Side-chain changes in a minibinder against an RTX toxin-activating acyltransferase

A tryptophan sits on an accessible β-strand of the RTX toxin-activating lysine-acyltransferase from Rhizobiaceae, in a site rich in arginine. This strand, a neighbouring helix and a loop form the target surface for a 74-residue minibinder.

Target sequence: MTTSDDPRTGNIFEALGMIIAVAMDSHYSDWSISEVERHIVPALKSGQCKIYGNDDLGPTAFVTWAFLDDECHEAMLSHGRNPPADRWAAGKHLWVMDIVAPYGDAPRIVRDLQRNLFPNMHGHSIRRDPEGRVVRIAKWRNALAGRAS

Starting binder: MNTFEGIARFEEIIREIEEAGNEGEEFWYLNELDDVVREHRYEEDGKEMALRAIFAENDETGEEKASITIEQLN

Predicted structure:
């Protein structure tokens, strides 16, 4: 295996660095290394993240997601309990885990998710306070998914 | 208003709603104009209400503008 020619997993350290740079300018700047390991690393390892940017600033935003099995989905709905790190790609339930857009890119990300990445899916997202308690669970609706019957 | 102002105002209004003891349900979607909508549904005095932050992109400039609306659903 050549290290410089690896597929997308060979760029995981660069992606982590970009994600940290974005997070440092957000209210997530207080994340511990353990919180990065819980919230970001599973998404990177499963390829379930996207980093946004522009030519002037470099990385400006990112989003992470998971596809949860029934058990993890219910635990998230009921208790806000994140899945184990190895179950982020284990099922059919789309969850947008984090959207971090300190420069105003959140609508751009939502459009990309609804229009391009998951055009035929409903989903959920979760927002937490600094202590990790659930502030809000939101339902994501896609008109194309309602018409896909 | 800009996106930051819109998000802040939306969350300010949610805090007022929650202070009154009303729990809500949140939605994200695109409307028929491809505007991004963040919607908070709640009950007030027996009425079903929808607070919306609507983020519209100017096609020529790419700038996002936010607006806030409240609608009674029933």
């Amino acid at each position: 295996m050549t290290t410089s020619d690896d597929p997308r997993t060979g760029n995981i350290f660069e992606a982590l660095g970009m994600i940290i740079a974005v997070a440092m300018d957000s209210h997530y700047s207080d994340w511990s290394i353990s919180e990065v390991e819980r919230h970001i690393v599973p998404a990177l390892k499963s390829g379930q993240c996207k980093i946004y940017g522009n030519d002037d600033l470099g990385p400006t935003a990112f989003v992470t997601w998971a596809f949860l099995d029934d058990e993890c989905h219910e635990a998230m709905l009921s208790h806000g309990r994140n899945p184990p790190a190895d179950r982020w790609a284990a099922g059919k339930h789309l969850w947008v885990m984090d959207i971090v857009a300190p420069y105003g890119d959140a609508p751009r990300i939502v459009r990309d998710l609804q229009r391009n990445l998951f055009p035929n899916m409903h989903g959920h997202s979760i927002r937490r306070d600094p202590e990790g308690r659930v502030v809000r669970i939101a339902k994501w609706r896609n008109a194309l998914a309602g018409r896909a019957s | 208003m800009n996106t930051f102002e819109g998000i802040a105002r939306f969350e300010e209004i949610i805090r007022e709603i929650e202070e009154a003891g009303n729990e809500g349900e949140e939605f994200w979607y695109l409307n028929e104009l491809d505007d991004v909508v963040r919607e908070h549904r709640y009950e007030e005095d027996g009425k079903e209400m929808a607070l919306r932050a609507i983020f519209a992109e100017n096609d020529e400039t790419g700038e996002e503008k936010a607006s806030i609306t409240i609608e009674q659903l029933n």

All structures and outcomes here are computed, and none is confirmed by experiment.

At the start, the binder's first strand pairs with the target strand carrying Trp140, through backbone hydrogen bonds from binder Glu26 and Trp28 to target Lys139 and Arg141. Binder Thr3, Val36, Phe55 and Glu64 gather around Pro107 of the target helix, while binder Phe4 rests on the target loop from Pro102 to Gly104. Each variant is compared with the parent sequence, meaning the best design so far.

1. Given p.Glu25Leu and p.Glu57Asp, binding is expected to be diminished. Binder Glu25, in the first strand, forms a salt bridge with target Lys139, while binder Glu57, in the third, only grazes target Arg111. Leucine cannot keep that bridge, but the variant has no reliably modelled placement, so the cause is uncertain. Neither change is kept.

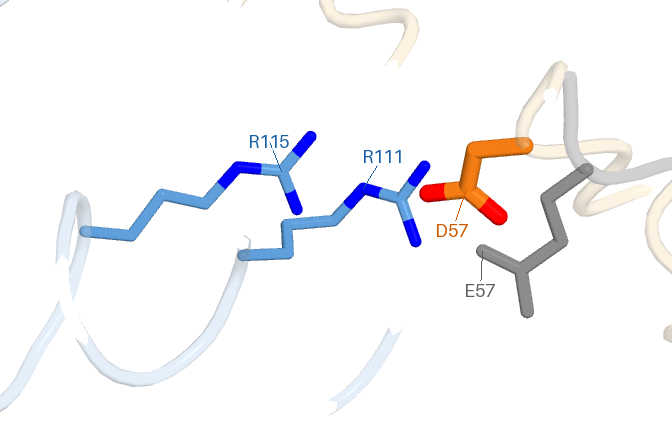
Binder p.Glu57Asp with target Arg111 and Arg115; close-ups show the old side chain in gray, the new in orange and target residues in blue. Throughout, dashed lines are the polar contacts of just the one model drawn; the text goes by what most predictions agree on, which may be fewer bonds.

2. Following p.Ile7Glu and p.Glu64Val, the complex is predicted to be more stable. Binder position 7, in the first helix, makes no consistent target contact either way. In the fourth strand, position 64 gives up packing on target Pro107 and a salt bridge with Arg111, and merely brushes Arg108. Binder Phe55 also loses a backbone hydrogen bond to target Arg111. These contacts do not explain the gain. Both changes enter the parent sequence.

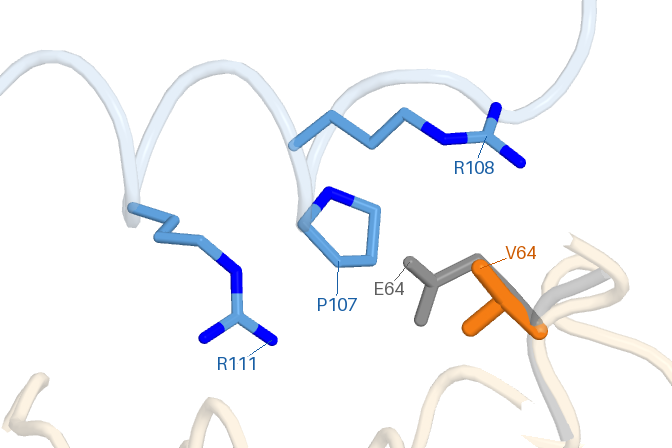
Binder p.Glu64Val with target Pro107, Arg108 and Arg111.

3. If the binder is given p.Tyr29Phe, it is predicted to bind about as well as before. Either ring lies against target Arg141 from the first strand, suggesting that the hydroxyl is dispensable. Binder Glu26 loses its salt bridge with target Arg127 at no evident cost. Tyrosine stays.

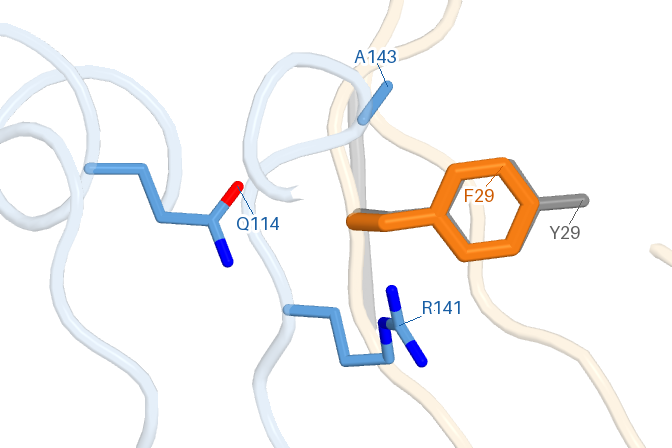
Binder p.Tyr29Phe with target Gln114, Arg141 and Ala143.

4. Think of p.Glu18Asp with p.Phe55Tyr as neutral for predicted binding. The shorter acid in the binder's helix still pairs with target Arg136, and the third-strand ring still meets target Pro107, so both changes conserve the local chemistry. New contacts from binder Leu30 to target Gln114 and binder Glu57 to target Arg108 bring no net benefit, and the parent sequence stands.

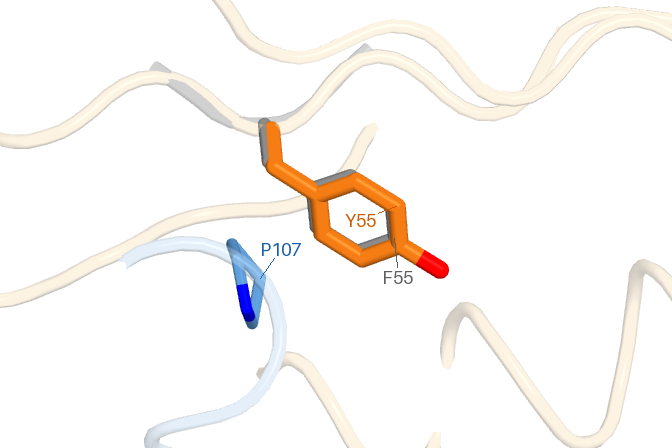
Binder p.Phe55Tyr with target Pro107.

5. Given p.Trp28Ile, binding is expected to be greatly improved. Tryptophan in this first-strand position contacts target Val110 and Trp140. Isoleucine instead sits against target Ala138 and Trp140, preserving the backbone hydrogen bonds to Lys139 and Arg141. Side chains branched at the β-carbon favor strand geometry, so this compact one plausibly helps the paired strands fit together. Elsewhere, binder Glu11 gains a salt bridge with target Arg136, and binder Glu26 loses one with target Arg127. The change is carried forward.

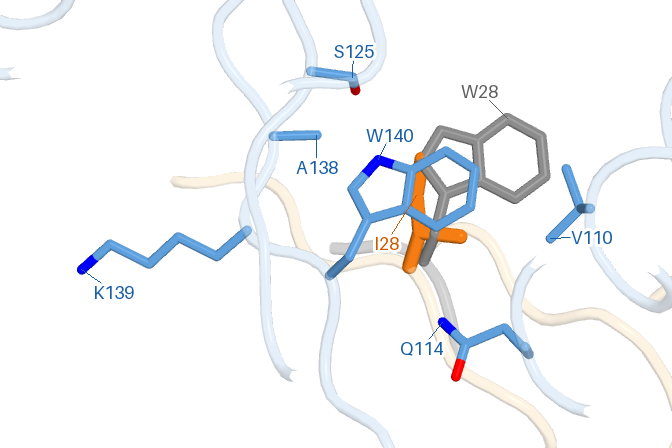
Binder p.Trp28Ile with target Val110, Gln114, Ala138 and Trp140.

6. Following p.Ile28Val, the modelled complex is about equally stable. Valine, one carbon smaller, loses contact with target Ala138 but retains target Trp140 and the strand pairing. A compact, branched shape therefore seems more important than the extra reach. Isoleucine remains.

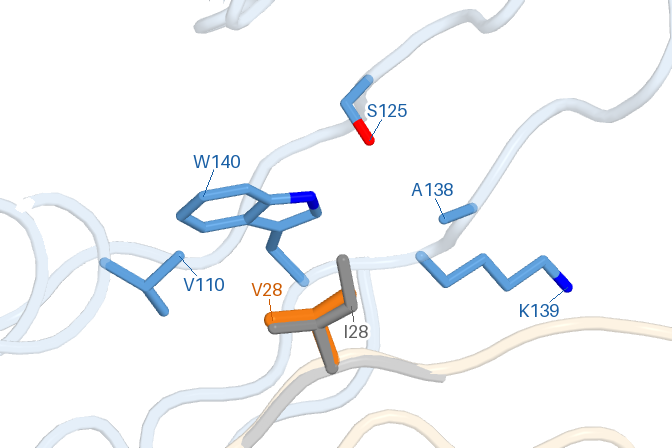
Binder p.Ile28Val with target Ala138, Lys139 and Trp140.

7. If the binder is given p.Ile28Val and p.Ala66Thr, it is expected to bind much as before. Valine again holds the strand pairing and touches target Trp140, while fourth-strand position 66 has no lasting target contact with either side chain. Binder Val64 leaves target Pro107, and binder Arg38 moves away from the like charge of target Arg136. Neither change is adopted.

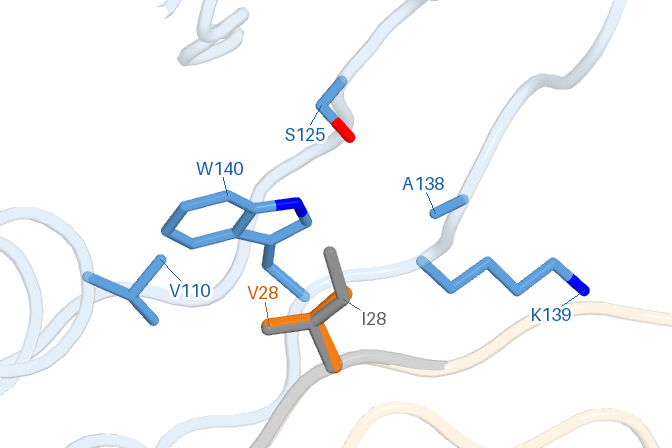
Binder p.Ile28Val with target Val110, Ser125, Ala138 and Trp140.

8. Think of p.Phe4Trp with p.Ile28Phe as a large downgrade to predicted binding. Binder Trp4 covers the same target loop as phenylalanine does. Binder Phe28 keeps isoleucine's contacts and adds target Val110 and a backbone hydrogen bond to Gln114, but binder Val36 loses target Pro107. A bulky ring at 28 may distort the fit, consistent with variant 5, although the change at 4 could contribute. Both are discarded.

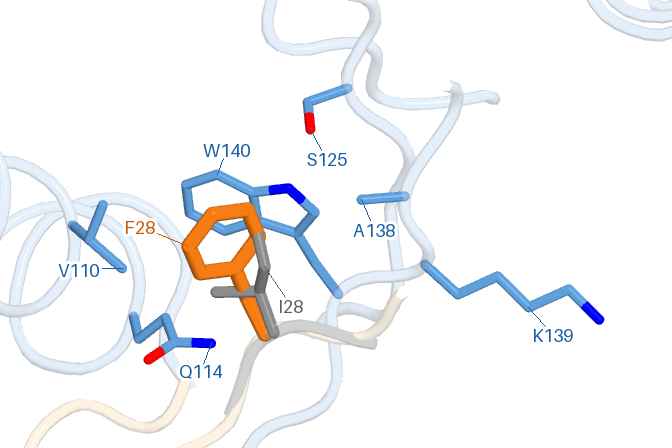
Binder p.Ile28Phe with target Val110, Gln114, Ala138 and Trp140.

9. Given p.Phe27Gln and p.Phe55Ile, binding is expected to be sharply diminished. First-strand position 27 trades packing against target Lys139 for a hydrogen bond to Arg141, while binder Ile55 still touches target Pro107. Binder Thr3, Glu25 and Val36 each lose packing, and binder Arg41 approaches the like charge of target Arg141. Removing these rings may loosen the interface broadly, but their roles cannot be separated. Both phenylalanines stay.

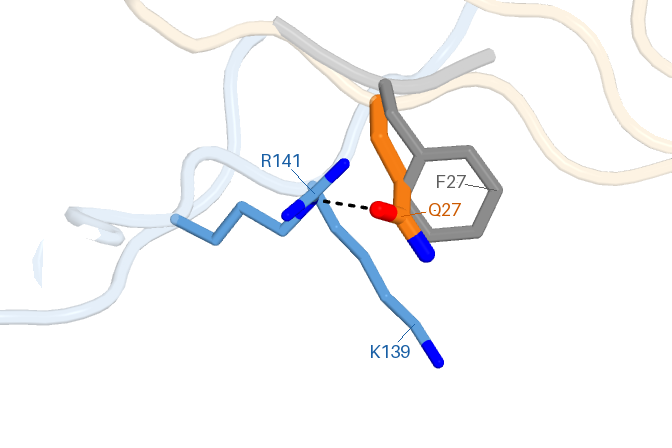
Binder p.Phe27Gln with target Lys139 and Arg141.

10. Following p.Ile28Met and p.Glu63Trp, the complex is predicted to be less stable. Methionine keeps the strand pairing and target Trp140, but shifts from target Ala138 to Val110 and adds a backbone hydrogen bond to Gln114. Fourth-strand position 63 only skims target Arg108 in either form. Loss of β-branching at 28 is a plausible cause, though not an isolated one. The variant is set aside.

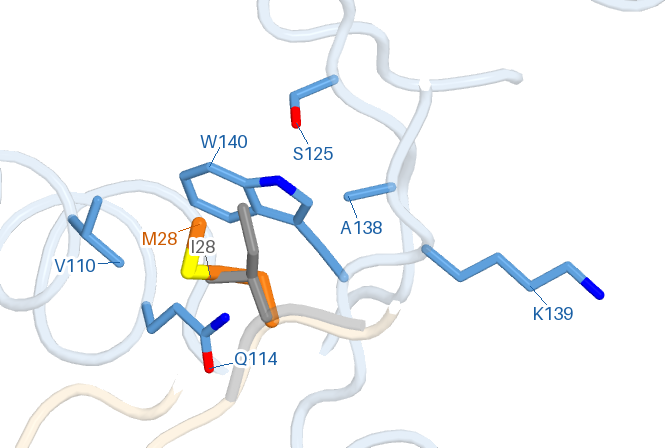
Binder p.Ile28Met with target Val110, Gln114, Ala138 and Trp140.

11. If the binder is given p.Glu11Asp and p.Phe55Ile, it is predicted to bind worse. From the binder's helix, Glu11 bridges target Arg127 and Arg136, whereas the shorter aspartate reaches only Arg127. Binder Ile55 retains target Pro107, but binder Thr3 and Val36 lose packing, as in variant 9, and binder Gly62 loses a backbone hydrogen bond to target Arg108. Either change could be responsible, and neither is kept.

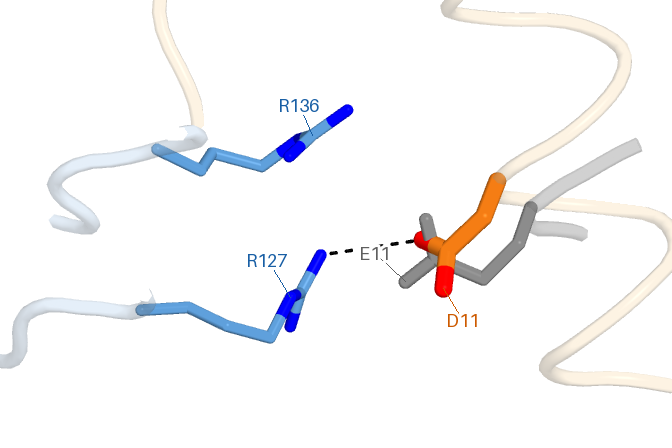
Binder p.Glu11Asp with target Arg127 and Arg136.

12. Think of p.Glu26Phe with p.Val64Ile as an upgrade to predicted binding. Binder Phe26 forfeits a salt bridge with target Arg136 but still lies against Arg136 and Ala138 and maintains the strand pairing. Binder Ile64 extends valine's contact with target Pro107 to Arg108. Added nonpolar surface may outweigh the lost bridge and some lost packing by binder Glu25 and Val36. Both changes join the parent sequence.

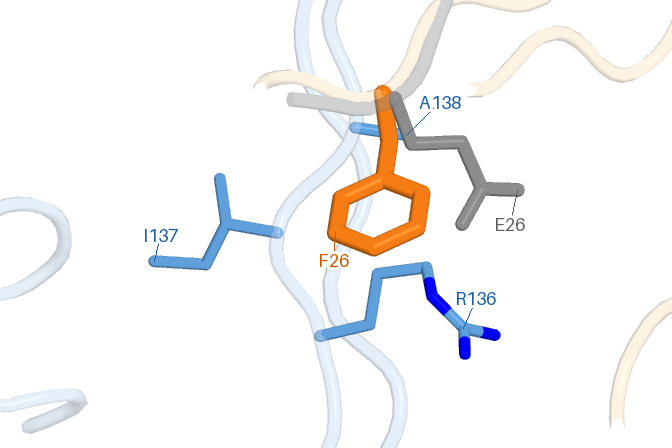
Binder p.Glu26Phe with target Arg136, Ile137 and Ala138.

13. Given p.Thr3Val and p.Phe26Glu, expected binding is essentially unaltered. Binder Val3, similar in shape to threonine, keeps target Gly104 and Pro107, while binder Glu26 restores the bridge to target Arg136. This hints that Ile64 supplies the preceding gain, although the change at 3 could mask a cost at 26. The parent sequence stands.

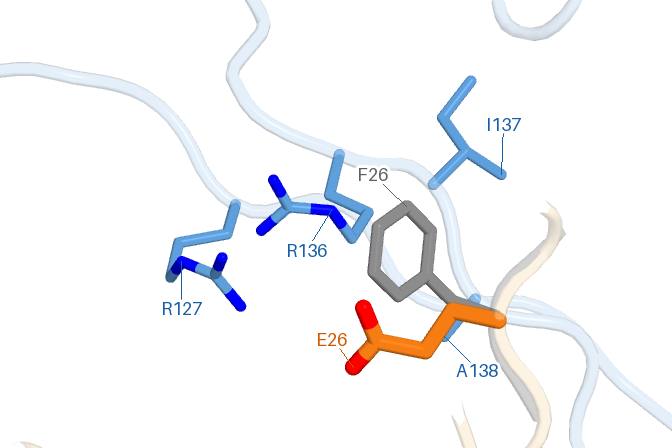
Binder p.Phe26Glu with target Arg127, Arg136 and Ala138.

14. Following p.Arg38Lys, the modelled complex is about as stable as before. Binder Arg38, in the second strand, lies near target Arg127 and Arg136, whereas lysine makes no persistent target contact. Separating these like charges brings no clear benefit, suggesting that their repulsion costs little. Arginine remains.

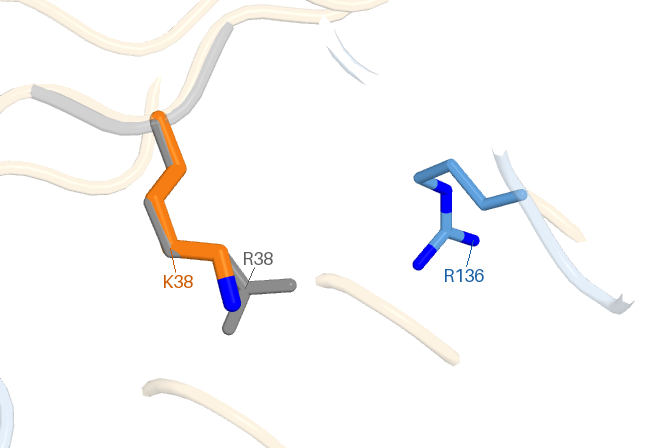
Binder p.Arg38Lys with target Arg136.

15. If the binder is given p.Ile14Glu and p.Phe55Met, it is expected to bind worse. Helical position 14 goes from a glancing contact with target Arg136 to a salt bridge. Binder Glu18 also engages that arginine, but binder Glu11 releases it, so the acids may be competing. Binder Met55 still meets target Pro107, though without a flat ring. Either effect might explain the decline, and both changes are dropped.

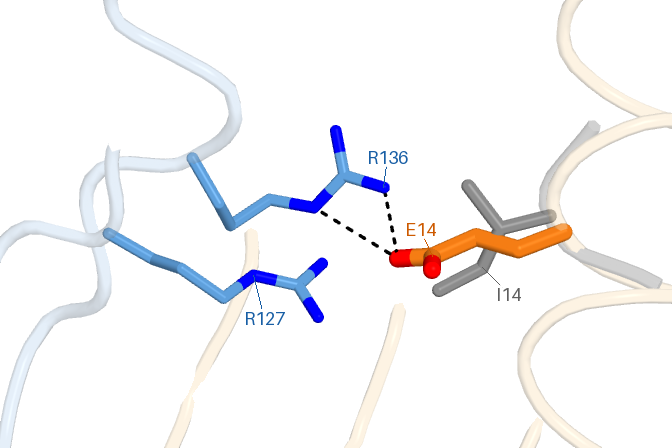
Binder p.Ile14Glu with target Arg127 and Arg136.

16. Think of p.Phe26Arg as a downgrade to predicted binding. Arginine preserves the backbone hydrogen bonding to target Lys139 and the packing against Arg136 and Ala138, but places a positive charge beside Arg136. Repulsion is the likely cause, since both phenylalanine and glutamate are tolerated here. Phenylalanine stays.

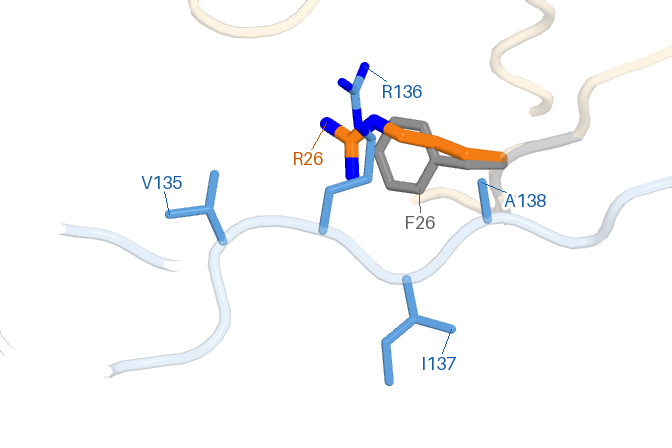
Binder p.Phe26Arg with target Val135, Arg136, Ile137 and Ala138.

17. Given p.Phe26Met and p.Asp34Phe, binding is expected to be diminished. Methionine reproduces phenylalanine's contacts on the target strand. In the binder's second strand, position 34 exchanges a salt bridge with target Arg115 for a faint touch on Arg111. The lost charge pair may outweigh contacts gained by binder Glu18, Ile28 and Val36, though methionine may share the cost. Neither change is retained.

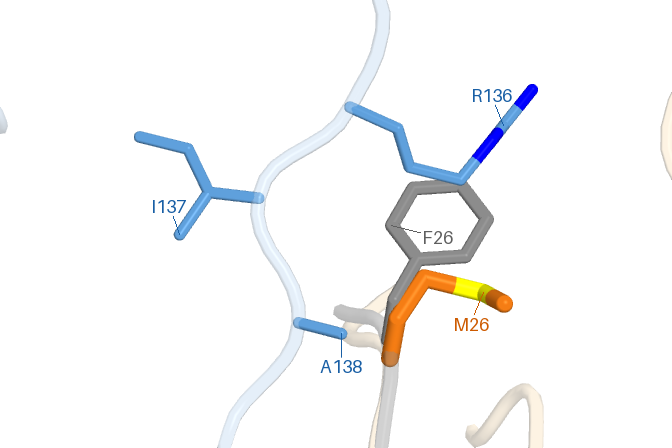
Binder p.Phe26Met with target Arg136, Ile137 and Ala138.

The best design overall is variant 12, which differs from the start by p.Ile7Glu, p.Glu26Phe, p.Trp28Ile and p.Glu64Ile. Its interface is modelled with confidence, and its predicted binding is far better than that of the starting binder.

Final binder: MNTFEGEARFEEIIREIEEAGNEGEFFIYLNELDDVVREHRYEEDGKEMALRAIFAENDETGEIKASITIEQLN

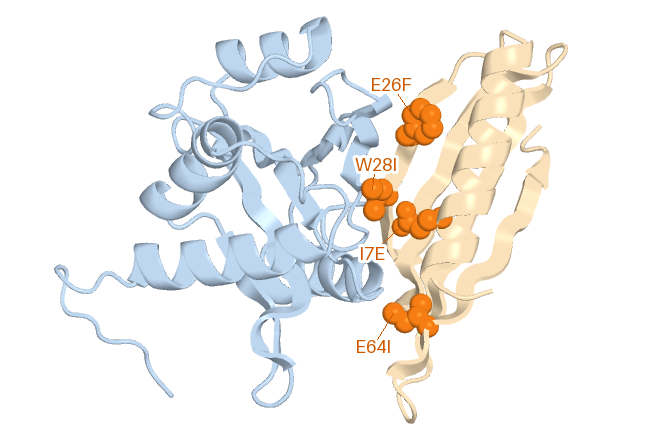
The final complex, with the target pale blue, the binder pale orange and side chains that differ from the start as orange spheres.

The predictions favor a binder whose positions 26 and 28 pair with the backbone of target Lys139 and Arg141. The clearest preference is for a compact, β-branched residue at 28, isoleucine or valine, against target Trp140. Alongside it, the better designs have phenylalanine or glutamate at 26, phenylalanine at 27 and tyrosine or phenylalanine at 29. Nonpolar binder Phe4, Leu30, Val36, Phe55 and Ile64 cover the target loop and helix, while binder Glu11, Glu25 and Asp34 pair with the surrounding positive charges.

The predictions argue most directly against tryptophan at binder position 28 and arginine at 26. Paired changes also caution, less conclusively, against phenylalanine or methionine at 28, removing the rings at 27 and 55, shortening the acid at 11, and losing those at 25 and 34. On this arginine-rich surface, an extra salt bridge does not reliably improve predicted binding, and the largest predicted gain comes from a smaller side chain on the paired strand.